Mutating a minibinder against a ferredoxin subunit

A site made entirely of loops poses an awkward chemical problem. Greasy side chains lie among polar ones and exposed backbone groups, and a binder has to pay for any water it strips from the polar parts. The target here, the ferredoxin subunit of a non-heme iron oxygenase, presented such a site to an 85-residue minibinder. All structures and changes in binding below were computed, and none was measured.

Target sequence: MAGHRIADFASIAPGTTRPYKLDGVDILLCNVGGEFYAIEDYCTHDGAPLDAGTLNGRCILCPRHGATFDVTTGEALTLPAVMPVPSFPVRREGDELIVEL

Starting binder: SNGMKEFTIEEVREQTQAILMAYYNDYDDEEVKEKVLDFLEALEEMIKESPKLDEEGQEEHIMELLMALNALIDELDEILERRAQ

The two are predicted to dock like this:
């Protein structure tokens, strides 16, 4: 399984997100109270980037039409989104996070 | 099994109303307002008829509502874009 290393995650404040492009995939790394989660940076309703949205707890709000997703699982929480966004395992290895695609 | 979130009919009703009333309240456009009201009327009629159906029919109603909502959102956005140029 190919891991992608992120060394700058400590600069991502709790309650915020940062987009990355890893192996051609747009990833949103989310800091939920000090725990990191990775989802695809893409609203399943209309393709809007989720990195423009607001993270509140474990919920990311898409700014286009207000769909929300649980960043810990990728699940759609509210209409108009009904399909989940892909989520990816994240683990810590020393001073880096490893995102598994 | 396809990962689609399952919404109850009440969740669909409530969340659809919230989305569409935002269009109604935030935009001073008569065509947008008329389409919102027409959709909400049709929504209530479908919800009224849904309990008369078996489980498969009720699931089909929910899927029809979700598809119709998505189509209406696209249409409302197109109308508003035409108004803005």
């Amino acid at each position: 399984m190919a891991g992608h290393r992120i060394a700058d995650f400590a600069s991502i404040a709790p309650g915020t997100t940062r987009p990355y492009k890893l192996d051609g995939v747009d990833i949103l790394l989310c800091n939920v109270g000090g725990e990191f989660y990775a989802i695809e940076d893409y609203c399943t309703h209309d393709g809007a980037p989720l990195d423009a949205g607001t993270l509140n707890g474990r919920c990311i709000l898409c700014p286009r039409h207000g769909a929300t997703f649980d960043v810990t699982t990728g699940e759609a929480l509210t209409l108009p989104a009904v399909m989940p966004v892909p989520s990816f395992p994240v683990r810590r290895e020393g001073d880096e996070l490893i995102v598994e695609l | 099994s396809n990962g689609m979130k399952e919404f109850t009919i009440e969740e669909v009703r409530e969340q659809t109303q919230a989305i569409l009333m935002a269009y109604y309240n935030d935009y001073d456009d008569e065509e947008v307002k008329e389409k919102v009201l027409d959709f909400l009327e049709a929504l209530e009629e479908m919800i009224k008829e849904s309990p008369k159906l078996d489980e498969e029919g009720q699931e089909e109603h929910i899927m029809e509502l979700l598809m119709a909502l998505n189509a209406l959102i696209d249409e409302l956005d197109e109308i508003l874009e035409r108004r803005a140029q």

In the starting model, the binder's N-terminal loop laid M4, K5 and F7 along the target stretch from L77 to M83. Q15 and I19 on helix 1 and L66 on helix 3 gathered around target L79, while N70, I73 and D77, further along helix 3, faced target H45, H65 and P80. Each mutant was made from, and compared with, the best design so far, which I call the working design. Mutations always refer to the binder.

The double mutant K5W and V12D ranked far worse. K5 had rested against target L77 and shared a backbone hydrogen bond with target V82, while V12 on helix 1 grazed target L79. The mutant could not be placed reliably. A bulky indole in the loop or a charge beside the leucine could have been responsible.

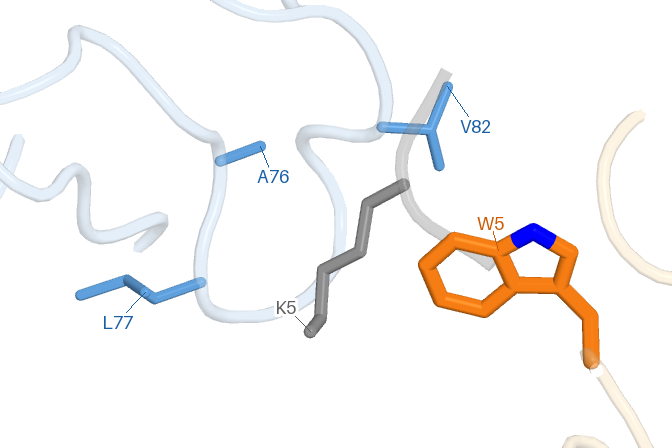
K5W laid onto the earlier pose, with the old side chain in gray, the new one in orange and target A76, L77 and V82 in blue. Throughout, dashed lines are the polar contacts of just the one model drawn; the text counts only contacts that most of the models share.

L66E with D77L, both on helix 3, was predicted to be strongly deleterious. L66 had covered target L79 and V82, and D77 had hydrogen-bonded to target H65. No dependable binding mode emerged. One mutation put a carboxylate at a nonpolar contact and the other removed a polar partner, so either was a plausible culprit.

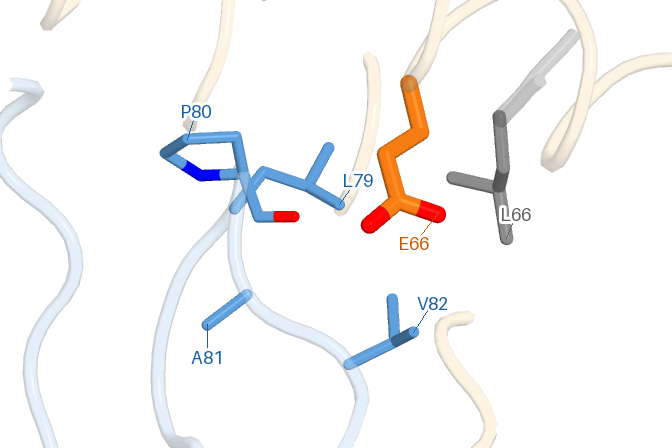
L66E with target L79, P80, A81 and V82.

M4E was predicted to be neutral, and methionine stayed. Both side chains lay against target V82 and M83. Presumably the methylenes of glutamate supplied enough contact at this loop position while its charge remained in water.

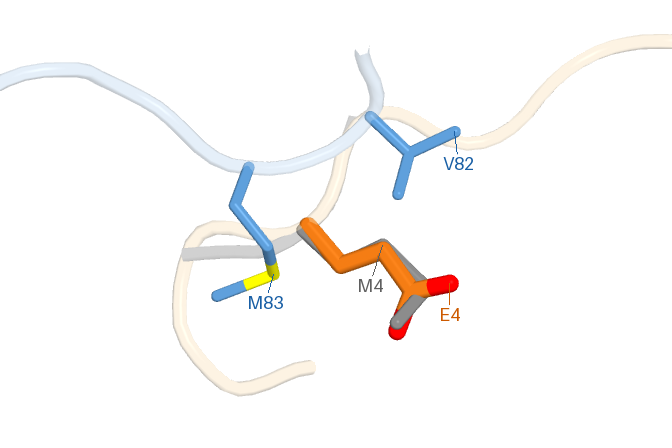
M4E beside target V82 and M83.

With Q15M, the binder ranked far worse. The glutamine had pressed against target T78 and L79 and hydrogen-bonded to the L79 backbone. Methionine has similar reach but no amide, which suggested that the bond mattered, although the mutant's placement was too uncertain to confirm it.

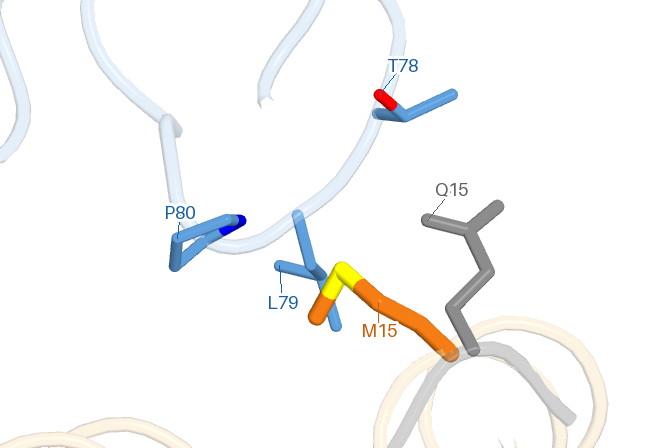
Q15M laid onto the earlier pose, with target T78, L79 and P80.

K5R ranked about level with the working design and was not kept. Arginine preserved the contact with target L77 and the backbone pairing with target V82, and added a hydrogen bond to the L77 backbone. An exposed bond like this may only replace one made with water.

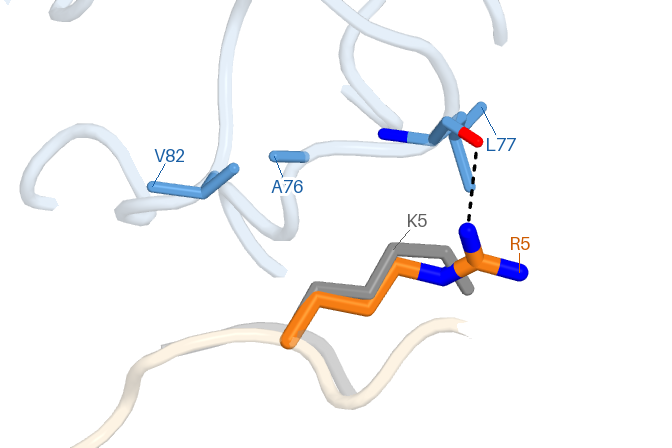
K5R near target A76, L77 and V82.

The loop mutation F7M was predicted to be highly deleterious. The phenyl ring had sat against target T78, L79 and V82, and without it no trustworthy complex was modelled. Hydrophobicity alone seemed insufficient, perhaps because a flexible chain cannot replace a broad, rigid ring.

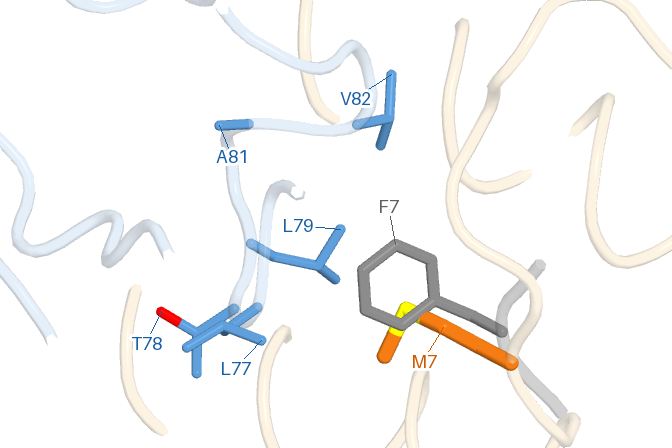
F7M among target L77, T78, L79, A81 and V82.

I73N also ranked far worse. This helix 3 isoleucine had leaned on the rings of target H65 and P80, whereas the asparagine's contacts could not be established. A small polar amide was probably a poor cover for those surfaces.

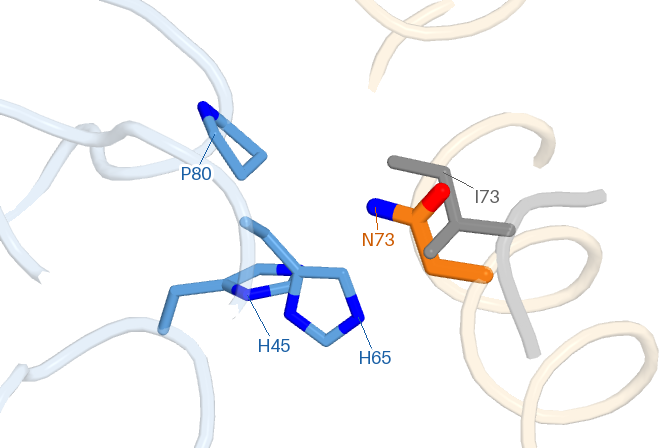
I73N with target H45, H65 and P80.

For F7V, the prediction was strongly deleterious. The mutant had no well-defined position on the target. Valine is short and branched, and probably could not span target T78, L79 and V82 as phenylalanine had. Together with F7M, this pointed to a need for an aromatic ring.

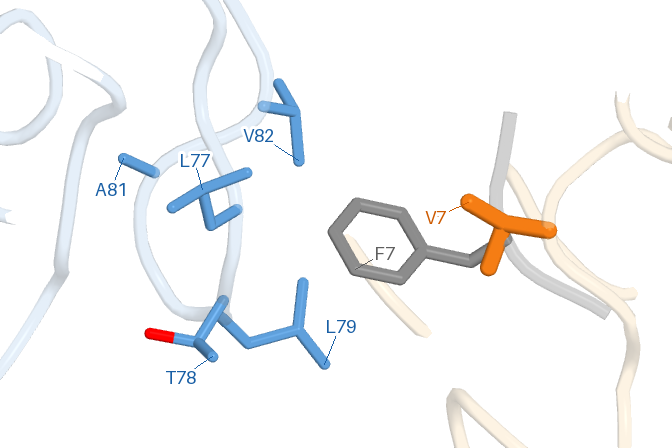
F7V laid onto the earlier pose, with target L77, T78, L79, A81 and V82.

Combining G3I with Q15I gave a mutant that ranked far worse. G3 in the loop had only brushed target V82, M83 and P84, and the new arrangement was unresolved. Isoleucine cannot reproduce the side-chain hydrogen bond from Q15 to target L79, but losing glycine's backbone freedom may also have hurt.

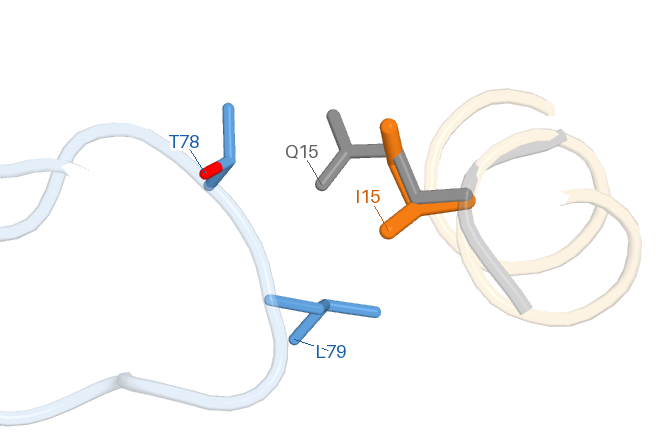
Q15I laid onto the earlier pose, beside target T78 and L79.

V12S plus D77A was predicted to be highly deleterious. Serine reduced the nonpolar surface near target L79, and alanine removed the group that had bonded to target H65. No reliable complex resulted. Neither position was ever mutated alone, so their contributions could not be separated.

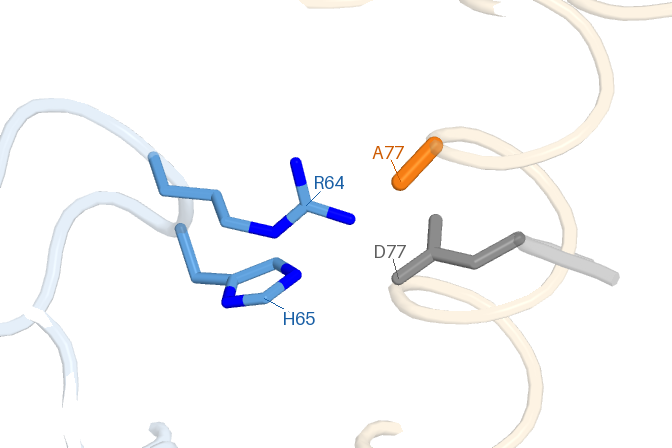
D77A with target R64 and H65.

G3W ranked worse, though less drastically. Glycine had skimmed target V82, M83 and P84, and the tryptophan mutant could not be positioned with confidence. The large side chain may have crowded the loop or restricted its shape.

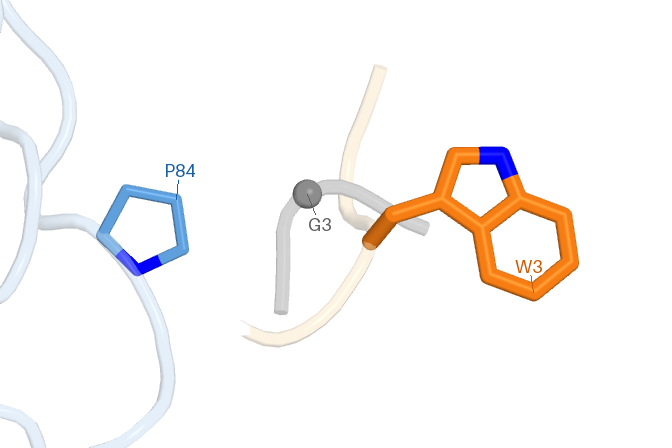
G3W near target P84.

F7Y together with Y23F ranked better and became the working design. Y7 kept the ring against target T78 and L79, gave up the packing with V82, and formed hydrogen bonds to the target backbone at T78, L79 and A81. On helix 1, F23 settled against target H65, which Y23 had hardly reached. Binder K5 also gained contact with target A76, and binder D77 formed a salt bridge with target R64. A hydroxyl satisfying exposed loop backbone is an attractive explanation, but neither mutation was tested alone.

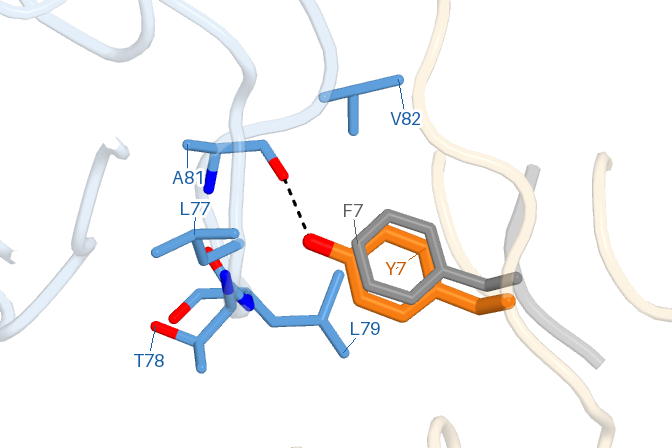
F7Y among target L77, T78, L79, A81 and V82.

N70H was predicted to be beneficial and was carried forward. N70 on helix 3 had hydrogen-bonded to target H45 at the start, but in the working design it made only glancing contact with H45 and P80. Histidine packed against target H45 and hydrogen-bonded to the P80 backbone. The imidazole probably helped by offering a flat face and a polar nitrogen in one side chain.

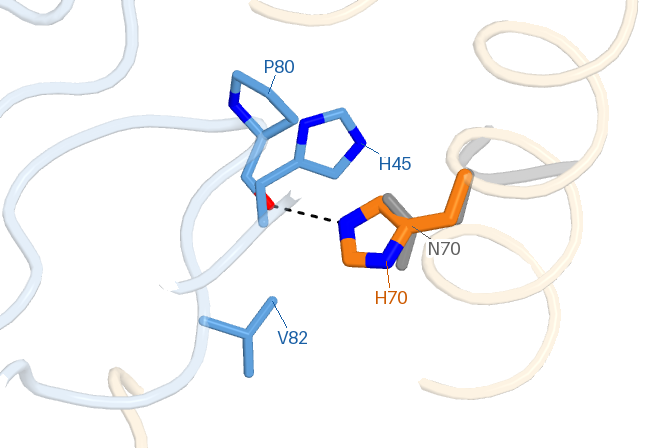
N70H with target H45, P80 and V82.

K5F ranked far worse than this new working design. Lysine had stretched along target A76 and L77 while its backbone paired with target V82, and the mutant's placement was unclear. A rigid ring may have disturbed that pairing, which would also fit the earlier mutant containing K5W.

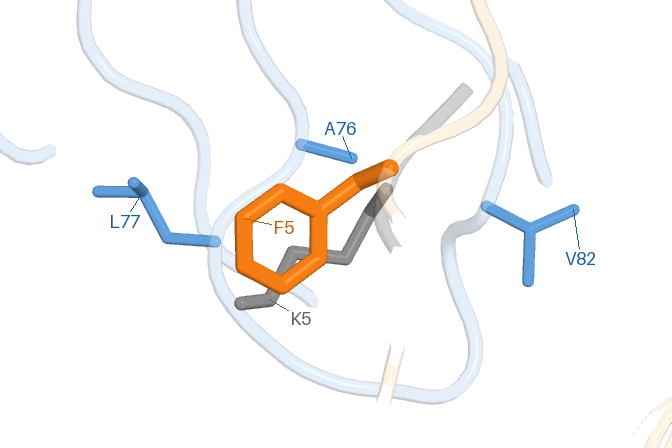
K5F beside target A76, L77 and V82.

K5D, too, was predicted to be strongly deleterious. It yielded no interpretable interface. Aspartate reverses the charge and lacks the long stem that had lain on target A76 and L77. Since only arginine substituted acceptably, length, flexibility and positive charge all remained possible requirements.

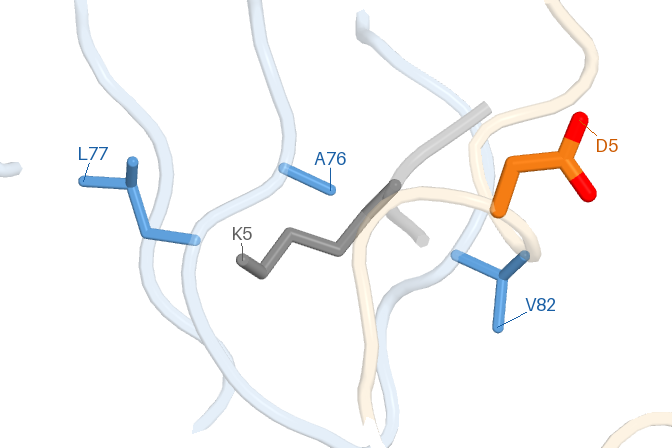
K5D laid onto the earlier pose, with target A76, L77 and V82.

N2F left the ranking essentially unchanged, so asparagine was retained. N2 had made faint contact with target M83, and phenylalanine instead grazed target T73, E75 and P84. This end of the loop seemed too peripheral to bury a ring usefully.

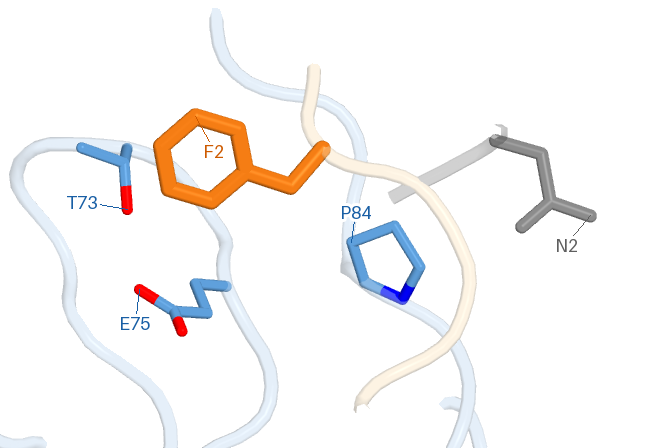
N2F with the old binder laid onto the new pose, near target T73, E75 and P84.

The H70A mutant ranked worse. Alanine scarcely reached target H45 and lost the hydrogen bond to the target P80 backbone. That supported the case for histidine, without showing whether its packing or its bonding counted more.

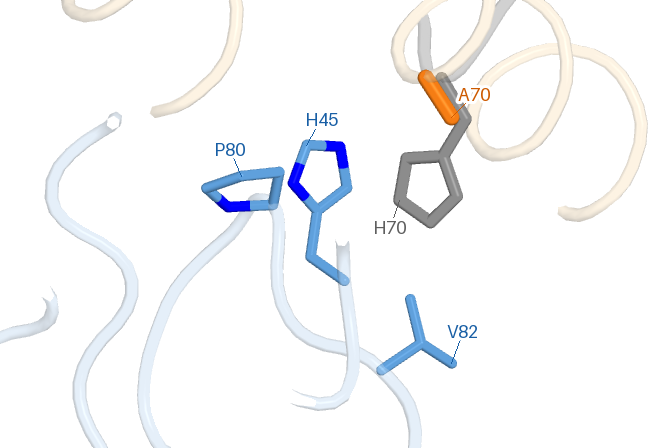
H70A with target H45, P80 and V82.

L66I ranked better and was adopted. Isoleucine sat against target L79 just as leucine had, but binder V12 on helix 1 and L69 on helix 3 now packed there too. Moving the branch point closer to the backbone may have let the two helices close more snugly around the target leucine.

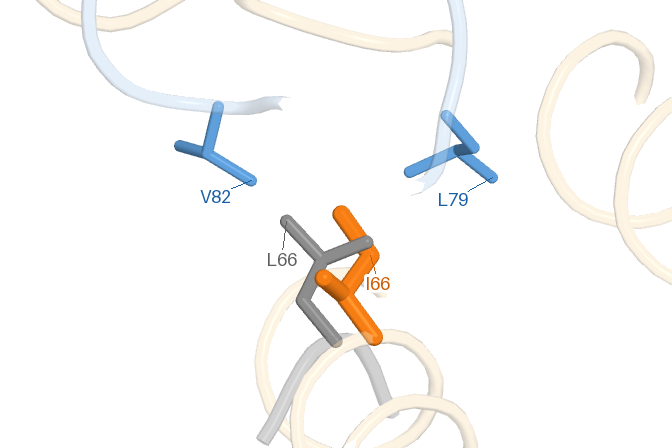
L66I beside target L79 and V82.

The best design overall carried F7Y, Y23F, L66I and N70H. It ranked far better than the start, and its interface was predicted with confidence.

Final binder: SNGMKEYTIEEVREQTQAILMAFYNDYDDEEVKEKVLDFLEALEEMIKESPKLDEEGQEEHIMELIMALHALIDELDEILERRAQ

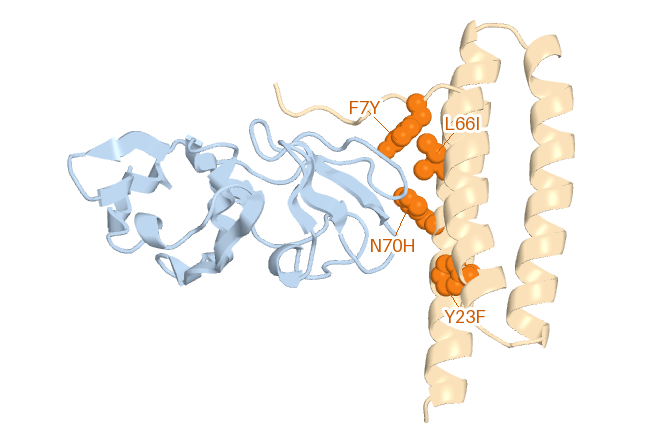
The whole final complex, with the target in pale blue, the binder in pale orange and side chains that differ from the start as orange spheres.

The predictions favored a binder that enclosed target L79 in nonpolar side chains, here V12, I19, I66 and L69, while supplying hydrogen bonds to the surrounding target backbone. Those bonds came from tyrosine at binder position 7, glutamine at 15 and histidine at 70, each of which also packed against the target. Position 5 paired its backbone with target V82 and did best with lysine or arginine. Around target H45, H65 and P80, the favored design used a nonpolar I73 alongside H70, with F23 against H65 and D77 engaging target R64 and H65, although the individual value of F23 and D77 was not established.

The predictions argued against losing the ring at binder position 7, the amide at 15 or the imidazole at 70. They also disfavored a small polar residue at 73, an aromatic or short acidic one at 5, and bulk at 3. Acidic residues at 12 and 66 looked unwise, though only on the evidence of double mutants. The mutations tried at positions 2 and 4 made little difference.